# Swapping residues in an antibody Fv against a DUF930 protein

The target is a DUF930 domain-containing protein from Hyphomicrobiales.

Target sequence: MEPNTRLEQICDFEAMKRIKQDTGKFADRAKSDITVRPQHKGHTLTVNGGAFRADGRWFELSFVCKGTPDHLHVTAFKYKIGKQIPQTKWSELGLWR

Starting Fv, with VH and VL each numbered sequentially: VH: QVQLVQSGAEVKKPGSSVKVSCKASGGTYGPYRISWVRQAPGQGLEWMGWIISNSGITNYAQKFQGRVIITADESSNTAYMELNSLKSEDTAVYYCAKTDTDGWDDDDDDSEYENEIWGQGTMVTVSS VL: DIVLTQTPLSLPVSLGDQASISCRSSQSLLRDDGNTYLHWYLQKPGQSPKLLIYKVSNRASGVPDRFSGSGSGTDFTLKISRVEAEDLGVYFCSQTVEGRIQTFGAGTKLELK

Backbone model:
């Protein structure tokens, strides 16, 4: 798997895990690229245009995530939950029920 | 500094509902959590639930699931707790408390805890 | 729900005494982030609760160093090295380990003999 794609996947998984730990909600999807492309710098991924789905609703998500050099493990992670994304915008953002 | 001001005391009949407000004054940065905790006379503290201010995400204590509705109006910096189907055992002081949610992955979690503030409490009396 | 059991429920003291309050949880309060989410609150008569200690041993802003917290796993202790009149009130332990669901111990009333 491409190293940057691997980092995006482990960071999205970390986001869903932290959301469950901090809110009790099962975030069953996370996307890092709905409005702003993820920014890779070395082993650090910055996401300012992400989203996650929980309970059939989508919410804005931003995070900074650092991985090990092999991009197999997350070593640092911080995030913010943003506003709920209105269903009227889901199609244009590539989001689904 | 941020202060939480709650709505005034209420007297309610069994079977009715109450809605208590909690207004945050002062500057706020990023999303924050408003928690609701009650205390019956002479008793301990009982957490009811919380809301994250800008997302509207809530979590409720199982005991209150289905009876409590916590909402927030970001434009007025006000959170609300509505408790339905009131009984005499719901007689209590209801507190709101605010914490920041922008603490990063526990690397800088001190601000969440060092900035915790509580409202003055709202007495709700349920009697026939 | 995680149950917190405090002992004693009432702790009579003289001013200047050392006081020790125990909190035991029904399960581990450690998250996989390495933090233990056990907190201590003081409620003085007629006042709202105030956070004293967070994550076992960290004093909240403005809390005197005569307050210390310790423990691990399921067993936790709050100590006051020299009780002052302003320390009187009810102490609660609390946890927020899963989903930021909060539970409280029943409280320990620190009162004069």

Every structure and every change in binding described here comes from a computer prediction, not from a measurement.

## CDR-H3 and neighbouring loops

How do VH p.Gly103Glu, VH p.Trp104Tyr and VL p.Val97Leu together rate as a change to the starting design?

Prediction: Beneficial, most likely. VH Gly103 has no steady contact, whereas glutamate lies against target Lys78 and Lys80 and forms a salt bridge with Lys78. VH Trp104 rests on target Lys78; tyrosine instead meets target Asp22 and Tyr79, making a backbone-to-backbone hydrogen bond with the latter. VH Asp102 gains a salt bridge with target Lys80, while either residue at VL 97 only grazes target Gln21. Matching acids to lysines plausibly helps, but no single swap can take the credit. All three carry forward as the running best.

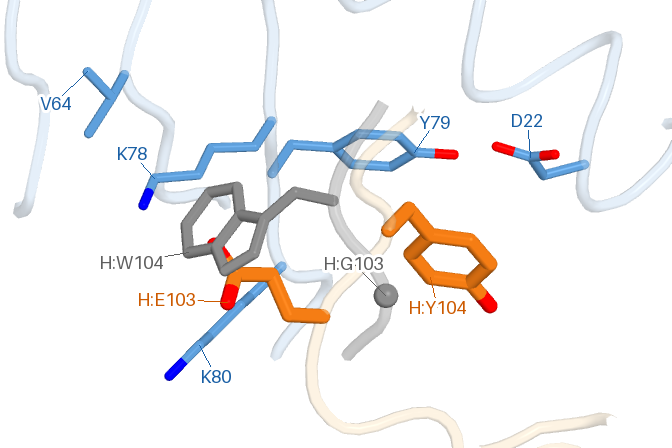
VH p.Trp104Tyr and p.Gly103Glu, with old side chains in gray, new ones in orange, and target residues including Asp22, Lys78, Tyr79 and Lys80 in blue. In every panel, a dashed line is a polar contact in that particular model; the text counts only contacts that most of the models share.

Would VH p.Asp105Gly likely compromise the binder's hold on the target?

Prediction: Unlikely; the hold would probably tighten. The aspartate leans on target Lys78, while glycine only brushes target Arg18, Phe77, Lys78 and Tyr79. Next door, VH Tyr104 gains contact with target Ile81. Removing the side chain may give the loop the room or flexibility to settle against the target strand. This swap joins the running best.

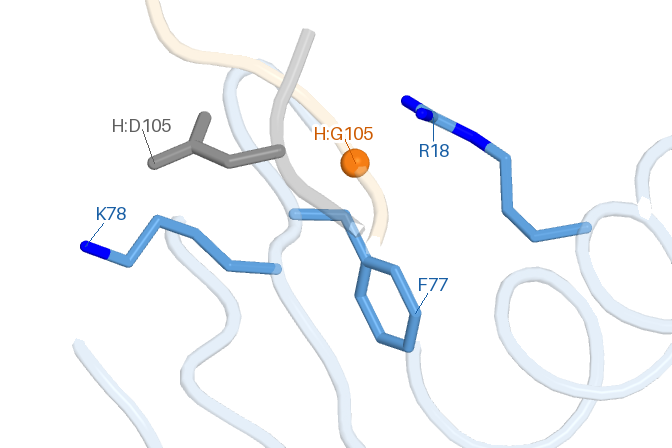
VH p.Asp105Gly beside target Arg18, Phe77 and Lys78.

Does the VH p.Ile57Arg variant gain or lose affinity compared with the running best?

Prediction: It is expected to lose a great deal. In CDR-H2, VH Ile57 nestles against target Lys25, Phe59 and Ile81. A long, positive side chain seems ill suited to a hydrophobic patch bordered by lysine, but the variant cannot be placed reliably on the target, so its contacts are unknown. Isoleucine stays.

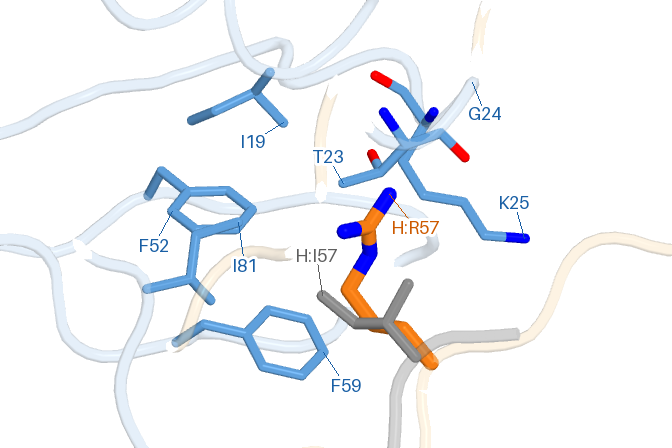
VH p.Ile57Arg, laid onto the earlier design's pose, near target Lys25, Phe59 and Ile81.

How does VH p.Asp106Ser rate as a change to binding?

Prediction: Neutral, most likely. VH Asp106 forms a salt bridge with target Arg18 and hydrogen-bonds to the backbone of target Phe77. Serine gives these up and sits against target Lys78. The polar bonds may bring little net benefit, since water competes for the same groups. The swap is not kept.

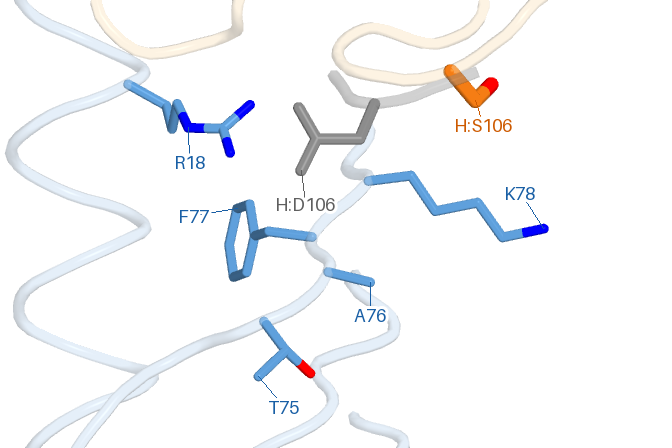
VH p.Asp106Ser with target Arg18, Phe77 and Lys78.

## CDR-L3 and CDR-H3

Would VL p.Gly99Leu likely compromise the binder's hold?

Prediction: Yes, and probably severely. Both residues make a main-chain hydrogen bond with the backbone of target Gln21, so the differences lie elsewhere. VH Thr58 and Asn59 lose their hydrogen bonds to target Lys25 and Thr23, and VH Glu103 no longer rests on target Lys78. VH Pro31 and Asn54 pick up contacts with target Lys80 and Gly82, respectively. This pattern suggests that added bulk in CDR-L3 shifts the whole Fv. Glycine stays.

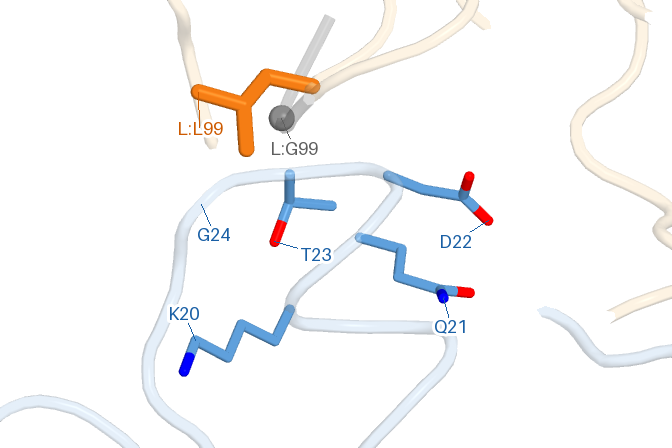
VL p.Gly99Leu beside the target stretch from Lys20 to Gly24.

Does the VH p.Tyr104Trp variant gain or lose affinity against the running best?

Prediction: Neither; modelled affinity is conserved. Tryptophan keeps the contacts with target Asp22 and Tyr79, including the backbone hydrogen bond, and trades target Ile81 for Thr23. With the loop in its present form, either aromatic ring appears to fit. The running best keeps tyrosine.

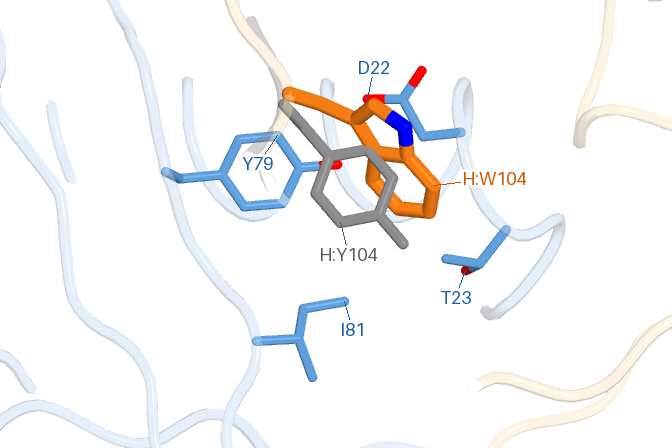
VH p.Tyr104Trp among target Asp22, Thr23, Tyr79 and Ile81.

How does the combination of VH p.Gly105Phe, VH p.Asp106Ser and VL p.Arg100Gly rate?

Prediction: Harmful, most likely. VH Phe105 takes over the site on target Asp22, Tyr79 and Ile81, and VH Tyr104 moves to target Lys78 and Lys80, as though the loop has slipped by a residue. Salt bridges disappear between VH 102 and target Lys80, VH 106 and target Arg18, and VL 100 and target Asp22. The slip is a plausible cause, though this variant cannot separate the swaps. None is kept.

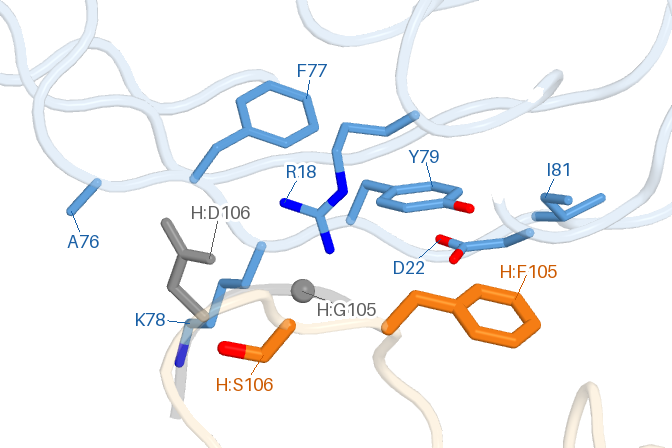
VH p.Gly105Phe and p.Asp106Ser with target Arg18, Asp22, Lys78, Tyr79 and Ile81.

Would VH p.Gly105Leu on its own likely compromise the hold?

Prediction: Yes, it would probably weaken. Where glycine only skims the target, leucine presses against target Tyr79 and hydrogen-bonds to its backbone. VH Tyr104 again leaves target Asp22 for Lys78, while VH Asp102 loses its salt bridge to target Lys80 and VH Glu103 its packing against target Lys78. Since glycine also fares better than aspartate, a side chain here seems to disturb the loop's alignment. Glycine remains.

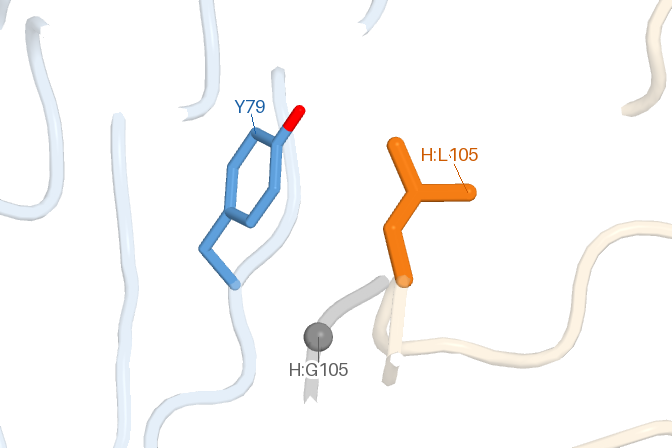
VH p.Gly105Leu at target Tyr79, with the old binder laid onto the new pose.

## CDR-H2 and the CDR3 loops

Does the VH p.Ser55Tyr variant gain or lose affinity compared with the running best?

Prediction: Its computed affinity falls sharply. The small serine tucks against target Phe59, whereas tyrosine lies along target Ile81, Gly82 and Lys83. VH Asn54 loses its hydrogen bond to the backbone of target Ile81, although VH Glu103 gains a salt bridge with target Lys78. The ring may be too large for the place that serine fills. The swap is dropped.

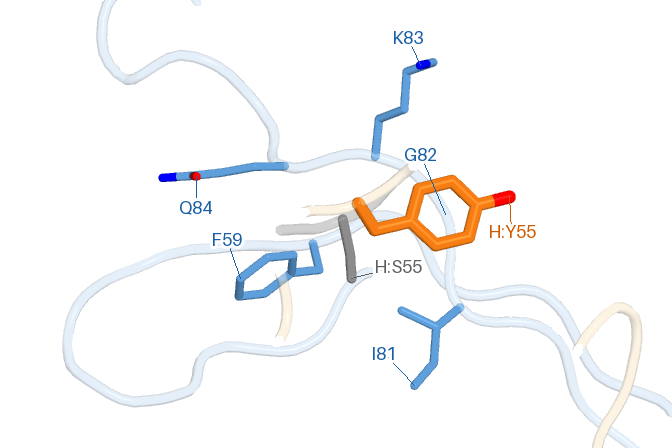
VH p.Ser55Tyr near target Phe59, Ile81, Gly82 and Lys83.

How does VH p.Tyr104Phe rate as a change to binding?

Prediction: Neutral, most likely. Phenylalanine keeps the contacts with target Asp22 and Tyr79 and the backbone hydrogen bond, but not the contact with target Ile81. Packing also shifts around target Lys78, Lys80 and Gly82. Together with the tryptophan variant, this suggests that the tyrosine hydroxyl is dispensable. The running best is unchanged.

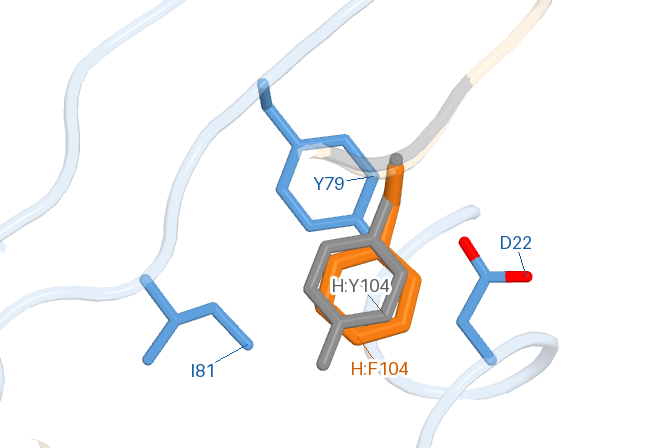
VH p.Tyr104Phe with target Asp22, Tyr79 and Ile81.

Would VH p.Asn54Tyr likely compromise the binder's hold?

Prediction: Yes, the hold is expected to loosen. Asparagine hydrogen-bonds to the backbone of target Ile81. Tyrosine instead lies over target Gly82 and Lys83, and the framework residue VH Glu74 loses its salt bridge to that lysine. The new packing apparently fails to repay the lost polar contacts. Asparagine stays.

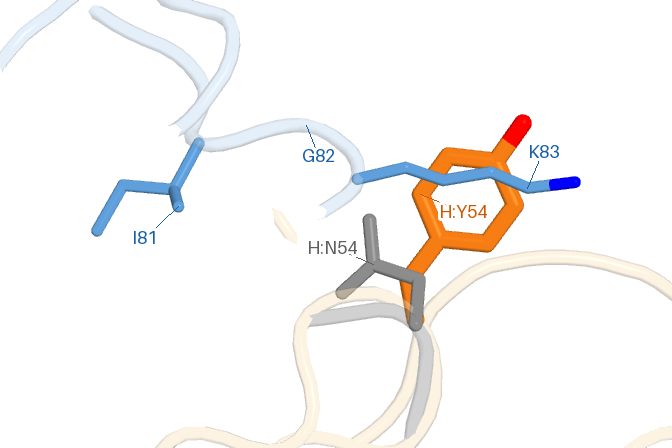
VH p.Asn54Tyr beside target Ile81, Gly82 and Lys83.

Does a variant with VH p.Tyr104Trp, VL p.Gly99Leu and VL p.Arg100Asn gain or lose affinity?

Prediction: It loses much of its modelled affinity. VH Trp104 leaves the site at target Tyr79 and merely grazes target Lys78. VL Leu99 keeps the bond to target Gln21 and adds contact with target Gly24, while VL Asn100 replaces the salt bridge to target Asp22 with a hydrogen bond to its backbone. VH Asn59 again lets go of target Thr23. The leucine is the leading suspect, being very damaging alone, whereas the tryptophan alone is neutral. All three are discarded.

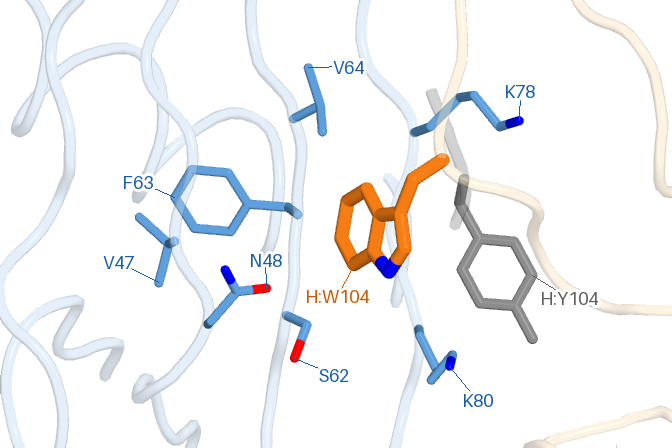
VH p.Tyr104Trp, with the old binder laid onto the new pose, near target Val64, Lys78 and Lys80.

How does VH p.Ile52Ser rate as a change to binding?

Prediction: Very harmful, most likely. Isoleucine makes only glancing contact with target Thr23, and serine has no lasting contact. Elsewhere, VH Asp102 loses its salt bridge with target Lys80, VH Glu103 gains one with target Lys78, and VL Arg100 gains a hydrogen bond to the backbone of target Asp22. These contacts do not explain so large a drop; perhaps isoleucine braces CDR-H2. It is retained.

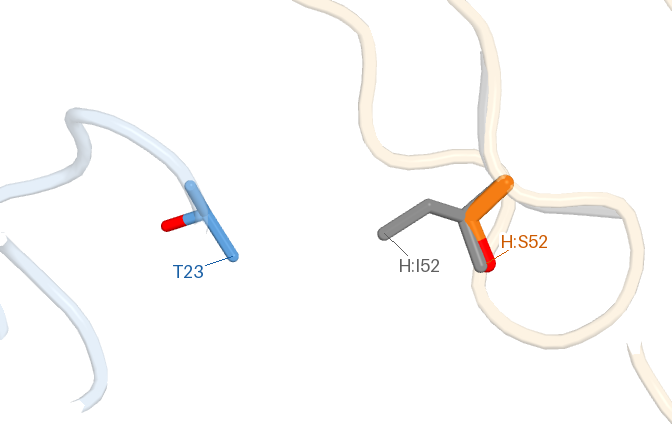
VH p.Ile52Ser next to target Thr23.

Would VH p.Ile34Leu, VH p.Asp109Ser and VL p.Arg100Tyr together likely compromise the hold?

Prediction: Unlikely; the hold probably stays the same. Neither VH position engages the target steadily, before or after. VL Tyr100 gives up arginine's packing and salt bridge with target Asp22 and only skims target Gln21 and Asp22. That salt bridge thus looks expendable, unless the other swaps offset its loss. None carries forward.

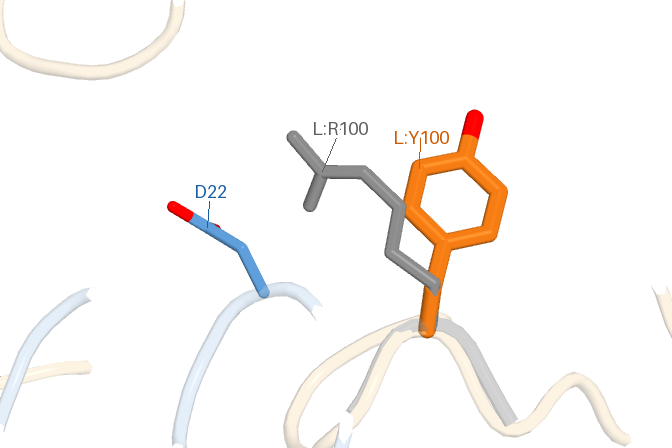
VL p.Arg100Tyr next to target Asp22.

Does a variant with VH p.Asn54Tyr, VH p.Asp106Glu and VL p.Gly99Leu gain or lose affinity?

Prediction: A large loss is expected. VH Tyr54 lacks the hydrogen bond to target Ile81, and VH Glu106, despite keeping the charge, no longer holds target Arg18 or Phe77. VL Leu99 still bonds to target Gln21, but VH Thr58, Asn59 and Asp102 lose their links to target Lys25, Thr23 and Lys80. New contacts, from VH Ile52 to target Ile81 and VL Asp33 to target Arg18, apparently cannot compensate. The tyrosine and leucine are each harmful alone, and the glutamate's share is unknown. The running best stands.

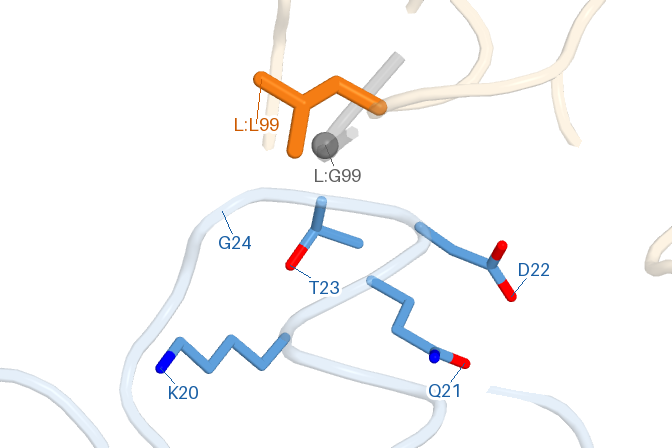
VL p.Gly99Leu with target Lys20, Gln21, Asp22, Thr23 and Gly24.

## The arginines around target Asp22

How does VL p.Arg31Lys rate as a change to binding?

Prediction: Harmful, most likely. In CDR-L1, arginine lies against target Gln21, hydrogen-bonds to its backbone and forms a salt bridge with target Asp22. Lysine scarcely reaches target Gln21. Charge alone seems insufficient: arginine's longer reach and flat guanidinium group probably let it engage both residues at once. Arginine stays.

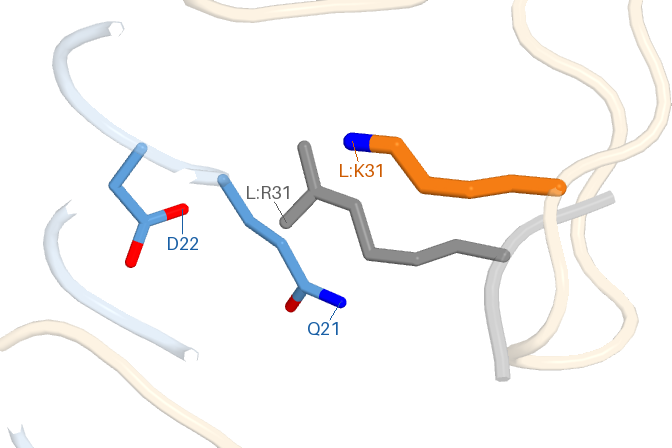
VL p.Arg31Lys beside target Gln21 and Asp22.

Would VL p.Arg100Lys likely compromise the binder's hold?

Prediction: Unlikely; the hold is expected to stay about the same. Lysine still rests against target Asp22 but lacks arginine's salt bridge. This agrees with the variant carrying tyrosine here, and suggests that the bridge contributes little. The swap is not adopted.

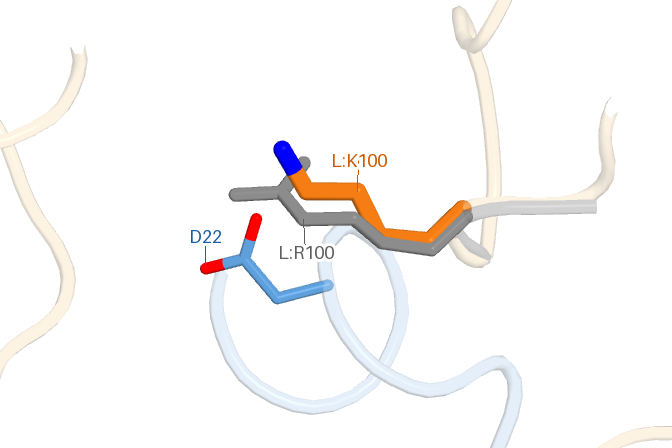
VL p.Arg100Lys with target Asp22.

Does the VH p.Arg33Glu variant gain or lose affinity compared with the running best?

Prediction: Neither; computed affinity is conserved. In the running best this CDR-H1 arginine only brushes target Asp22, and glutamate makes no steady contact, which may be why reversing the charge is tolerated. VL Arg100 exchanges its packing and salt bridge with target Asp22 for a hydrogen bond to that residue's backbone. The swap is left out.

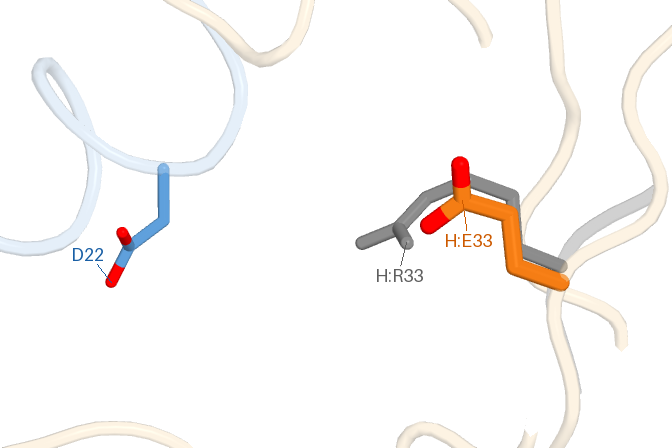
VH p.Arg33Glu near target Asp22.

## The whole interface

The overall best carries VH p.Gly103Glu, VH p.Trp104Tyr, VH p.Asp105Gly and VL p.Val97Leu. It is predicted to bind far better than the starting design, and its interface is modelled with confidence.

Final sequence: VH: QVQLVQSGAEVKKPGSSVKVSCKASGGTYGPYRISWVRQAPGQGLEWMGWIISNSGITNYAQKFQGRVIITADESSNTAYMELNSLKSEDTAVYYCAKTDTDEYGDDDDDSEYENEIWGQGTMVTVSS VL: DIVLTQTPLSLPVSLGDQASISCRSSQSLLRDDGNTYLHWYLQKPGQSPKLLIYKVSNRASGVPDRFSGSGSGTDFTLKISRVEAEDLGVYFCSQTLEGRIQTFGAGTKLELK

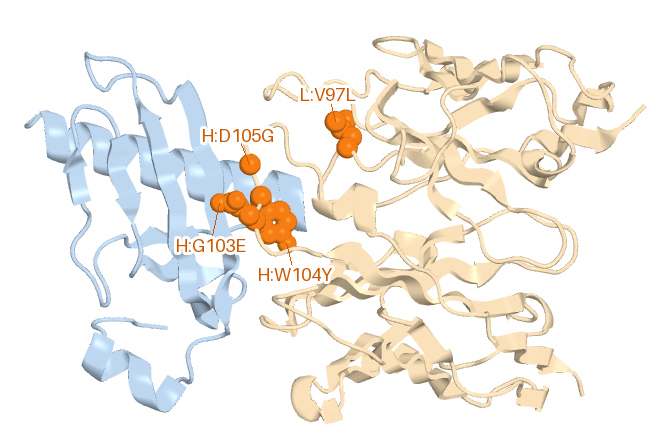
The final complex, with the target in pale blue, the binder in pale orange and the side chains that differ from the start as orange spheres.

Along the target strand from Phe77 to Ile81, the predictions favor an acidic CDR-H3 with an aromatic residue at VH 104 and glycine at VH 105. Tyrosine, phenylalanine and tryptophan serve about equally at VH 104, each pairing with the backbone of target Tyr79. VH Asp102 and Glu103 face target lysines, though their separate contributions are untested.

Around target Phe59 and Ile81, the predictions favor hydrophobic isoleucines at VH 52 and 57, a hydrogen-bonding asparagine at VH 54 and a small serine at VH 55. At the target helix bearing Gln21 and Asp22, they favor arginine at VL 31 and glycine at VL 99. VH 33, VH 106 and VL 100 each tolerate some change.

The swaps to avoid, on these predictions, are those that add bulk at VH 54, VH 55, VH 105 or VL 99, put a polar or charged residue in place of VH Ile52 or Ile57, or trade VL Arg31 for lysine.